# Substitutions in a nanobody against a bacterial AP2/ERF domain-containing protein

Target, a bacterial AP2/ERF domain-containing protein: MAYRLKYRTKDRSTDYFFSFEQKGREWRAYIEWQPSYNNRATDAHSTHRRSDGNRKYVCWNHPLKSLEEAKKVAALWADNTQKYIRTGQKF

Starting binder, a 119-residue nanobody (VHH): QVQLVESGGGLVQPGGSLRLSCAASGFTLGNSDMYWVRQAPGKGPEWLSHMDVFGDTIKYTDSVKGRFTISRDNAKNTLYLQMNSLKPDDTAVYYCVAGYPFSPGKKYWGQGTQVTVSS

The two are predicted to dock like this:
Amino acid sequence: MAYRLKYRTKDRSTDYFFSFEQKGREWRAYIEWQPSYNNRATDAHSTHRRSDGNRKYVCWNHPLKSLEEAKKVAALWADNTQKYIRTGQKF
Amino acid sequence: QVQLVESGGGLVQPGGSLRLSCAASGFTLGNSDMYWVRQAPGKGPEWLSHMDVFGDTIKYTDSVKGRFTISRDNAKNTLYLQMNSLKPDDTAVYYCVAGYPFSPGKKYWGQGTQVTVSS
């Protein structure tokens, strides 16, 4: 079963769209829509995203053990990503 | 550049109070795990308190629990340590430490501030 989140960044500049899927004992926060990176680097290390075929999901420092944790991590990722897009500040 | 600058240290009598500040620049405190660490002369570092990136989990080591309080002000990008009921054993250099949630293992340390508890 998939769950969805529309997240307005803290700077109120844009919305990010996520879906959440349980893969075994872990959760993934798939990025369904985000703003363009424009001229910023888009590699996995700079953006903290992993690929699953044509989909990308948020890369975290440990497995996501619950839907609630995945939602918090997605929100944090969105705020950091928006700042990265706007300023170039890596996170 | 990432920088953490502690202040508020000094000489205080036993039973007294101090409030340490840690001003962050080059990054947003609300995006980090935050810690207070102290190192007394001739001893190894003691990890006193941890506030997770979400502010949901706050932990203290037993030696300061009930006397010290970690807090932050995201608008000022500043972390605090309120220290009450100070004892001579609290004499140490106190450091603010930031951890990167998306890049595990990376930590940034401040320069430290001296706290001396002495009659």

The site comprised the target's helical residues K72, V73, L76, W77 and N80 and its loop residues H48, C59, W60, N61 and F91. The starting binder engaged it with all three CDRs, chiefly through N31 in CDR1, V53, F54 and D56 in CDR2, and P101, F102 and P104 in CDR3. Numbering is sequential along each chain rather than by an antibody scheme, and residues belong to the binder unless assigned to the target.

All structures and binding outcomes here were predicted, and none was measured. Each mutant was made from and compared with the incumbent, the best design up to that point.

## 1. F27E + N31S + F102Q

F27 had no steady contact, N31 hydrogen-bonded to target N80, and F102 lay against target H48, W60, L76, W77 and F91. After these substitutions, the binder showed a predicted loss in affinity relative to the incumbent. It could not be placed reliably on the target. A polar glutamine probably suited that largely aromatic pocket poorly, although the other changes may have contributed.

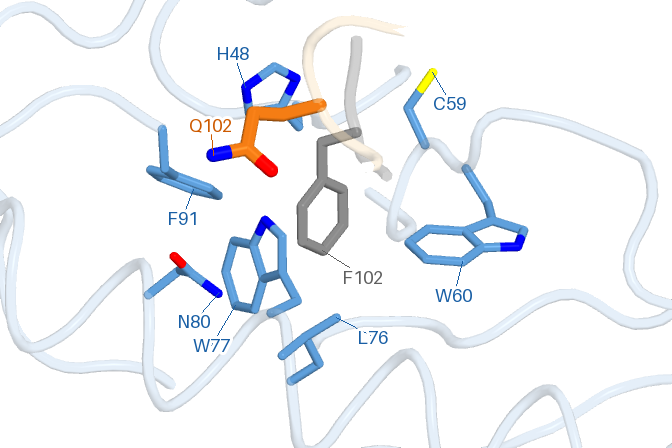
F102Q is overlaid on the earlier pose near target H48, W60, L76, W77 and F91, with the old side chain gray, the new one orange and target residues blue. These views use one predicted model apiece and draw its polar contacts as dashes; the description keeps to bonds found in a majority of the models.

## 2. T28S + F54L + F102L

T28 made no stable contact, F54 rested on target K72, V73 and L76, and F102 occupied the aromatic pocket. Predicted binding of this mutant fell short of the incumbent's. Its pose was uncertain. Leucine is hydrophobic but lacks a flat ring, so greasiness alone may have been insufficient at one or both sites.

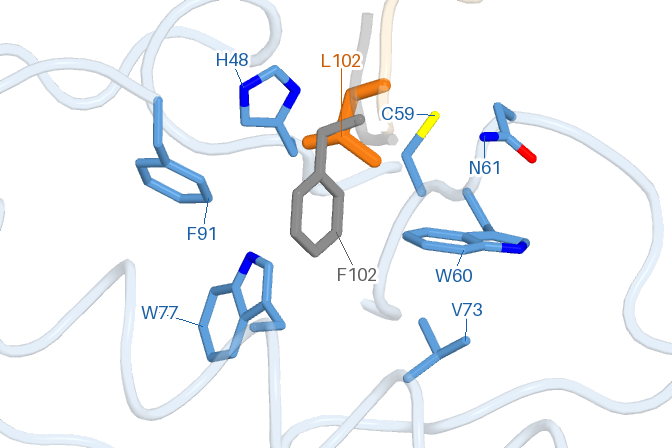
F102L is overlaid on the earlier pose beside target H48, W60, W77 and F91.

## 3. G30M + P101S

G30 grazed target L76, while P101 packed against target W60 and hydrogen-bonded through its backbone to target N61. With this pair included, the binder was predicted to track the incumbent closely, and the pair was not kept. M30 only brushed target K10 and L76. S101 retained both of proline's partners, suggesting that the proline ring was dispensable.

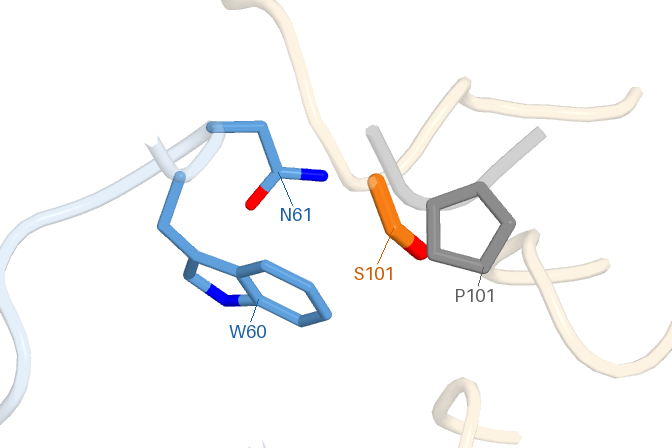
P101S is shown with target W60 and N61.

## 4. D56F + F102L

D56 formed a salt bridge with target K72, and F102 sat in the pocket around target W60 and W77. Under these substitutions, computed affinity moved downward. No dependable pose emerged. The mutant gave up both a charge pair and the ring at 102, and either could account for the decline.

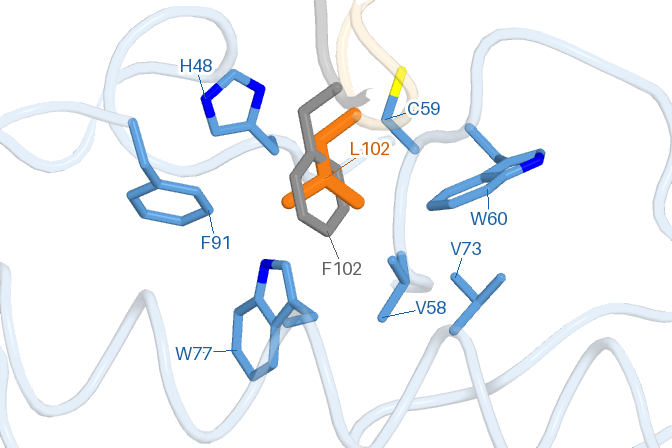
F102L is shown among target H48, W60, V73, W77 and F91.

## 5. D52N + F54M

D52 had no steady partner, and F54 covered target K72, V73 and L76. Set against the incumbent, this mutant's predicted affinity came out far ahead, and it became the new incumbent.

The pose shifted. N52 hydrogen-bonded to target E69, and M54 lay along target E68, E69 and K72. D33 gained packing and a hydrogen bond with target H62, though it also approached the like-charged target E69. The D56 salt bridge and the P101 backbone bond were lost. Replacing an acid with a neutral amide may have eased the approach to this acidic patch, but neither substitution was tested alone.

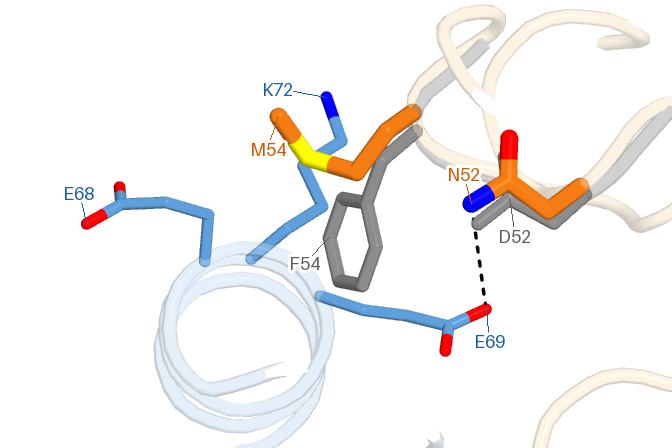
D52N and F54M are shown near target E68, E69 and K72, with the old binder overlaid on the new pose.

## 6. N31F + Y35N + F102V

N31 now rested on target L76, and Y35 skimmed target N61 and H62. F102 contacted target H48, V58, W60, L76, W77, N80 and F91. Under the three substitutions, modelled affinity went down sharply. The binder had no well-defined placement. Valine was probably too small to span the pocket, though the CDR1 changes confounded this reading.

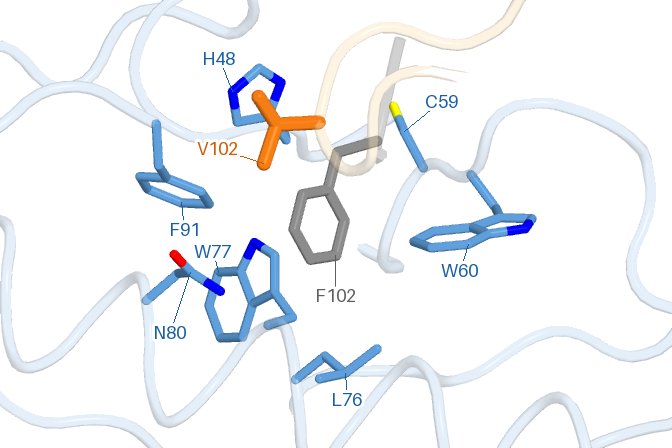
F102V is overlaid on the earlier pose among target H48, W60, L76, W77 and F91.

## 7. D33K + Y35H + S103R

D33 packed and hydrogen-bonded against target H62, Y35 lightly touched target N61 and H62, and the S103 backbone bonded to target N61. After these changes, the binder showed a large predicted loss in affinity. No reliable complex was obtained. Lysine might have complemented the nearby target E69, but any such benefit was not evident, perhaps because two long cationic side chains were hard to accommodate.

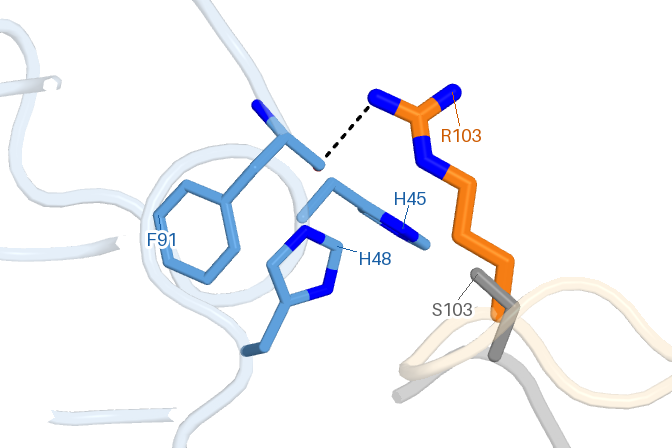
S103R is shown with target H45, H48 and F91.

## 8. D33N + Y35K + P104T

D33 was bonded to target H62, while Y35 and P104 made only glancing contacts around target N61. For this mutant, the binding prediction was a large loss relative to the incumbent. N33 hydrogen-bonded to target N61 and H62, T104 packed on target N61, and K35 had no steady partner. However, S103, G105 and K106 all lost backbone bonds to target N61, and the binder's R72 approached the like-charged target K72. Removing P104 may have loosened the CDR3 conformation that supported those bonds.

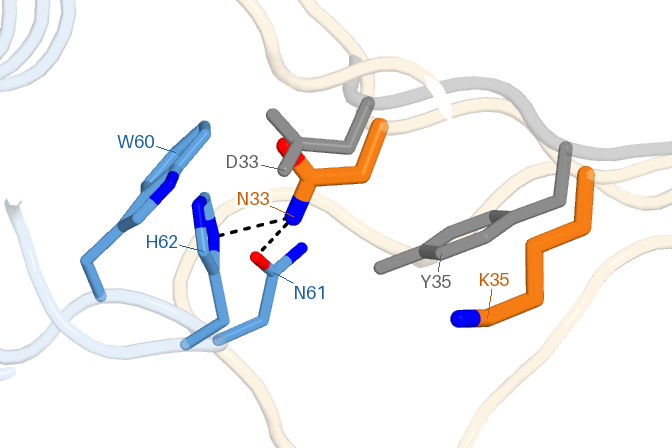
D33N and Y35K are shown near target W60, N61 and H62.

## 9. T28S + S32Y

Neither CDR1 residue had a steady contact with the target. With this pair included, the binder was predicted to underperform the incumbent by a wide margin. Neither new side chain engaged the target. Elsewhere, V53 and P101 gained backbone bonds, but S103 lost its bond to target N61, F102 left target V58, and the binder's R72 neared target K72. The effect appeared indirect, and these mixed changes did not clearly explain its size.

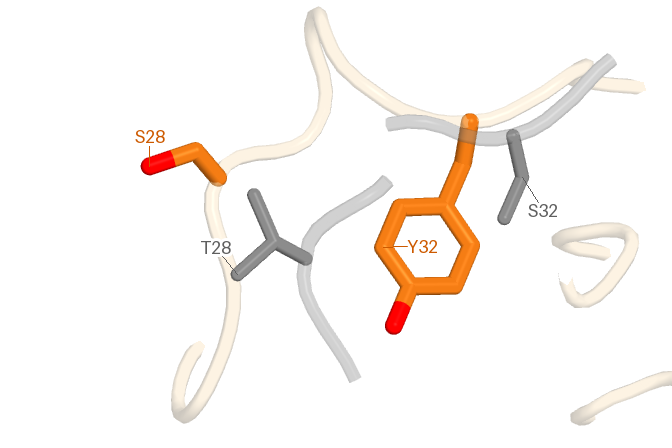
T28S and S32Y are shown with no target residue close enough to draw.

## 10. D33V + Y100V + P104S

D33 hydrogen-bonded to target H62, the Y100 backbone bonded to target N61, and P104 brushed target R50, W60 and N61. Under these substitutions, predicted affinity moved steeply downward. V100 kept the backbone bond and S104 the light contacts, while V33 packed on target H62 without a hydrogen bond. As in mutant 8, which also replaced D33 and P104, residues 103, 105 and 106 lost their backbone bonds to target N61. A disturbed CDR3 was again a plausible cause.

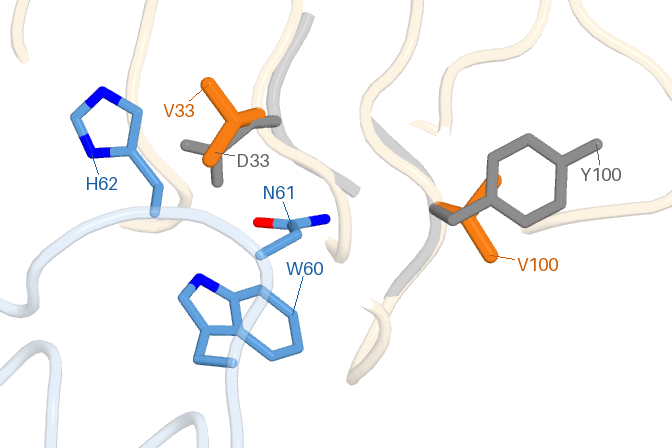
D33V and Y100V are shown beside target W60, N61 and H62.

## 11. M54F + T57D + P101V

M54 lay along target E68, E69 and K72, T57 had no steady contact, and P101 packed on target W60. This mutant's predicted affinity came out ahead of the incumbent's, and all three substitutions were carried forward.

The pose shifted again. The restored F54 packed on target W60, K72, V73 and L76, and V53 also met target L76. V101 kept the packing on target W60 and added a backbone-to-backbone bond with target N61, as proline, lacking an amide hydrogen, cannot do as a donor. N31 regained its bond to target N80, D33 switched from target H62 to N61, and D57 found no steady partner. Fuller hydrophobic coverage and backbone pairing may both have helped.

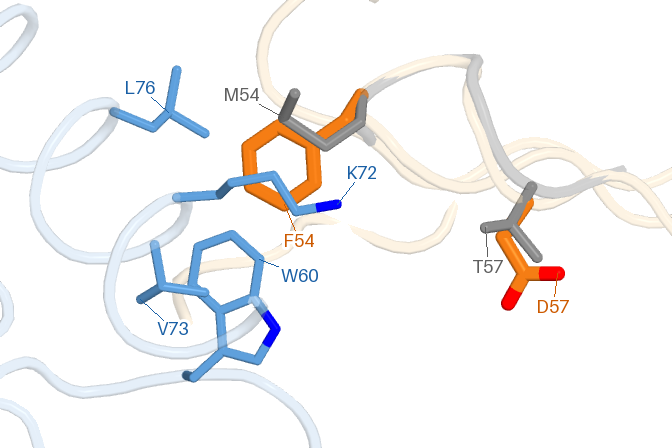
M54F and T57D are shown with target W60, K72, V73 and L76, with the old binder overlaid on the new pose.

## 12. G99D + Y100I + F102Y

G99 grazed target N61, and F102 filled its pocket. Y100 now packed on target H48 and F91 and hydrogen-bonded to both, as well as to target N61 through its own backbone. Under the three substitutions, computed affinity went down markedly.

D99 bonded to target N61, but I100 barely reached that residue and reproduced none of tyrosine's interactions. Y102 bonded to target N80 while losing the packing on target L76 and W77. The new polar contacts apparently could not repay the lost aromatic ones.

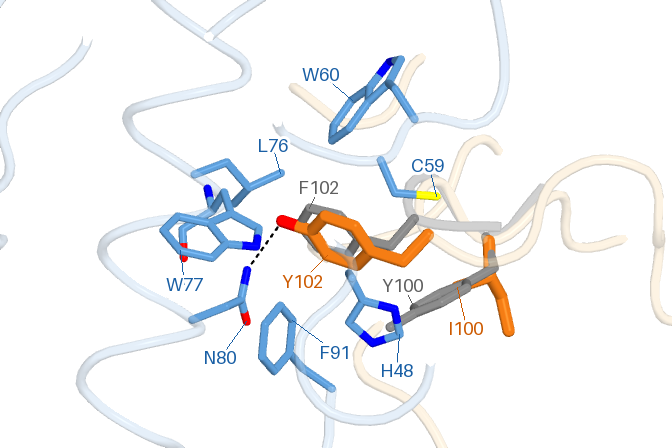
F102Y and Y100I are shown among target H48, W60, L76, W77, N80 and F91.

## 13. F54Y + Y100P + F102R

F54 covered target W60, K72, V73 and L76, Y100 engaged target H48, N61 and F91, and F102 occupied the pocket. After these substitutions, the binder showed a large loss in expected affinity. Its position on the target was unresolved. An added hydroxyl, a constrained backbone and a charge in a hydrophobic pocket were each plausible liabilities.

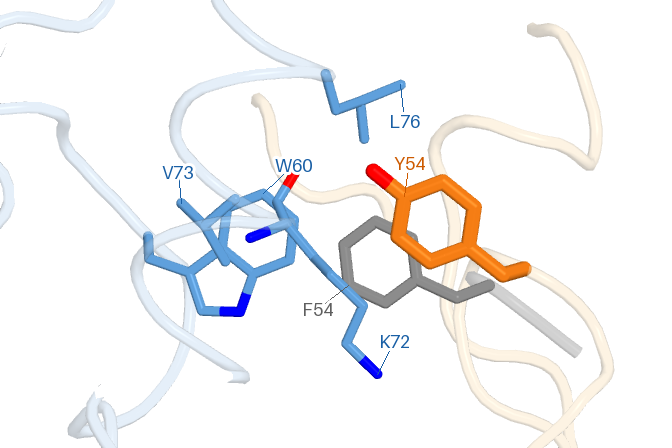
F54Y is overlaid on the earlier pose beside target W60, K72, V73 and L76.

## 14. N31Y + F102M

N31 hydrogen-bonded to target N80, and F102 packed against target H48, W60, L76, W77 and F91. Binding of this mutant was predicted to be far weaker than the incumbent's. The pose could not be trusted. Flexible methionine may have been a poor stand-in for a rigid ring, and tyrosine may have been too bulky at 31.

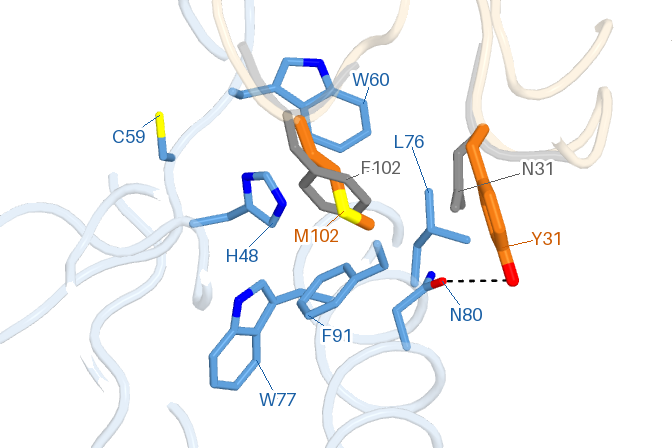
F102M and N31Y are shown near target H48, W60, L76, W77, N80 and F91.

## 15. F54W + V101T

F54 rested on target W60, K72, V73 and L76, while V101 packed on target W60 and paired backbones with target N61. With both substitutions included, the binder was predicted to trail the incumbent badly. T101 preserved valine's contacts, but W54 no longer packed on target L76, and D33 lost its bond to target N61. Since a small polar residue at 101 had been tolerated in mutant 3, the larger indole was the likelier cause.

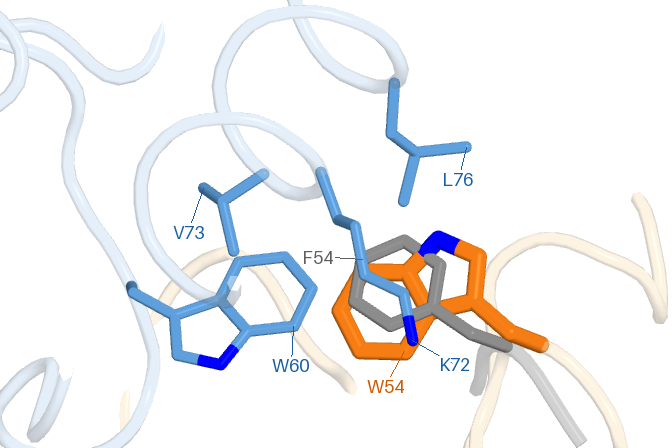
F54W is shown with target W60, K72, V73 and L76.

## 16. S32Y + V53A

S32 had no stable contact, and V53 packed on target W60 and L76. Under this pair, predicted affinity scarcely moved, and the incumbent was retained. Neither Y32 nor A53 held a steady contact. The V53 packing was either of modest value or offset by an indirect benefit from Y32.

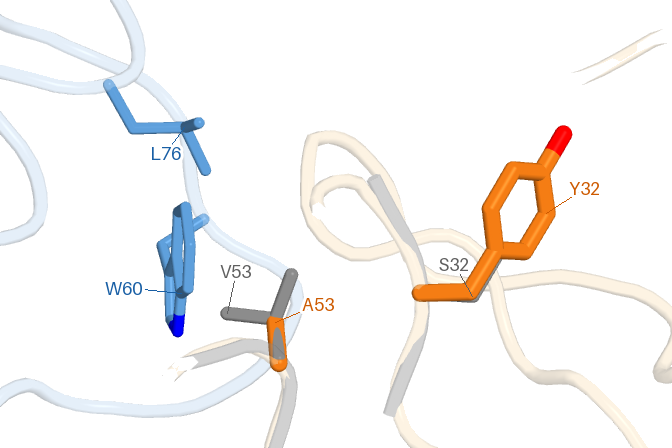
V53A and S32Y are shown with target W60 and L76.

## 17. N31T + Y100N

N31 bonded to target N80, and Y100 engaged target H48, N61 and F91. This mutant's modelled affinity came out behind the incumbent's. T31 only skimmed target N80 and F91, and N100 only skimmed target N61 and F91. Both replacements could form hydrogen bonds, but probably lacked the reach to make the original ones.

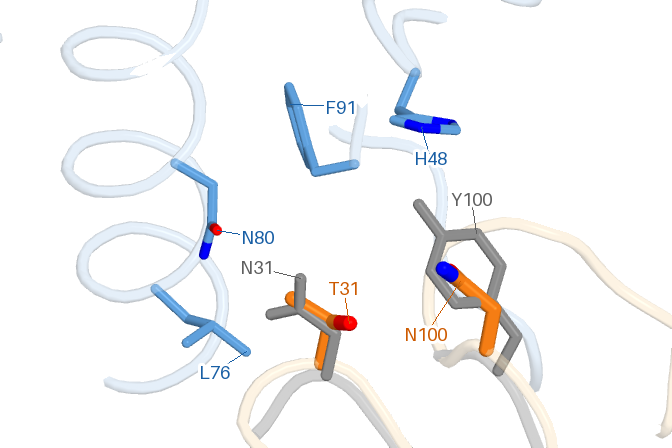
Y100N and N31T are shown near target H48, L76, N80 and F91.

## 18. F54I + Y100L

F54 spanned target W60, K72, V73 and L76, and the Y100 ring lay against target H48 and F91. Under these substitutions, predicted affinity went down. I54 reached only target K72 and V73, and L100 kept only the backbone bond to target N61. V53 and V101 also lost packing. New polar contacts, including a salt bridge from D57 to target K65, apparently did not make up for the reduced hydrophobic coverage.

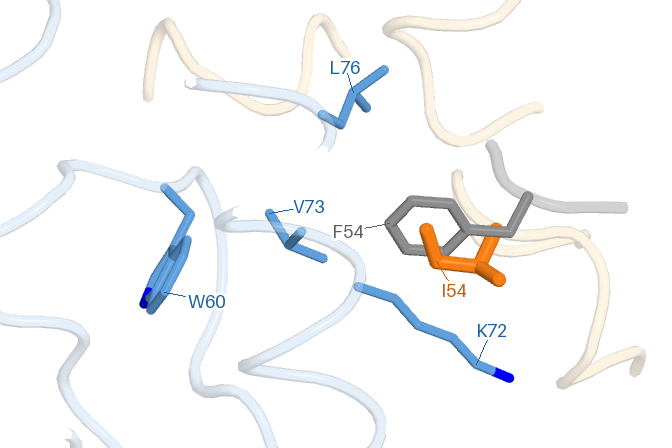
F54I is shown with target W60, K72, V73 and L76.

## 19. T28S + S32Y

As when this pair was tried in mutant 9, neither original residue had a steady target contact. After the substitutions, the binder showed a predicted gain in affinity and became the incumbent. S28 and Y32 also made no steady contact, so the interface did not explain the gain. An effect on CDR1 conformation was possible. The opposite result in mutant 9 suggested that the pair's value depended on the surrounding sequence and pose.

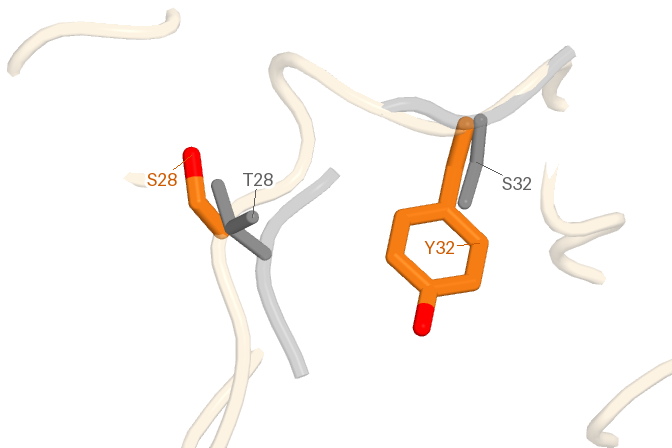
T28S and S32Y are shown without target residues, none being near enough to draw.

## The resulting design

Mutant 19 was the best design overall, with a confidently modelled interface and predicted binding far above that of the starting nanobody. It carried T28S, S32Y, D52N, T57D and P101V, with position 54 returned to phenylalanine.

Final binder: QVQLVESGGGLVQPGGSLRLSCAASGFSLGNYDMYWVRQAPGKGPEWLSHMNVFGDDIKYTDSVKGRFTISRDNAKNTLYLQMNSLKPDDTAVYYCVAGYVFSPGKKYWGQGTQVTVSS

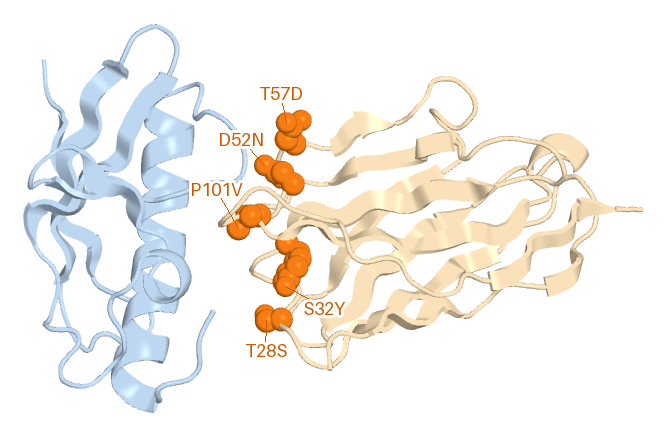
The final complex is shown with the target pale blue, the binder pale orange and the side chains that differ from the start as orange spheres.

## What the predictions favored

The predictions favored three aromatic side chains on the binder. F102 filled the pocket formed by target H48, W60, L76, W77, N80 and F91, and Y100 combined ring packing with hydrogen bonds at target H48 and F91. Every mutant replacing either fared worse, although each also carried other substitutions. F54 covered target W60, K72, V73 and L76. Methionine served there in a different pose, whereas mutants with leucine, isoleucine, tyrosine or tryptophan all fell behind.

Around this core, the favored arrangement had N31 bonded to target N80, D33 to target N61, and D56 paired with target K72. In CDR3, it combined backbone bonds to target N61 with a compact residue at 101 and proline at 104. Position 53 appeared more forgiving.

The predictions argued against trading aromatic packing for extra polar contacts, placing charge or a smaller side chain at 102, and disturbing the CDR3 backbone along target N61. Substitutions outside the contact surface could help or hurt, and their predicted effect on one background did not reliably transfer to another.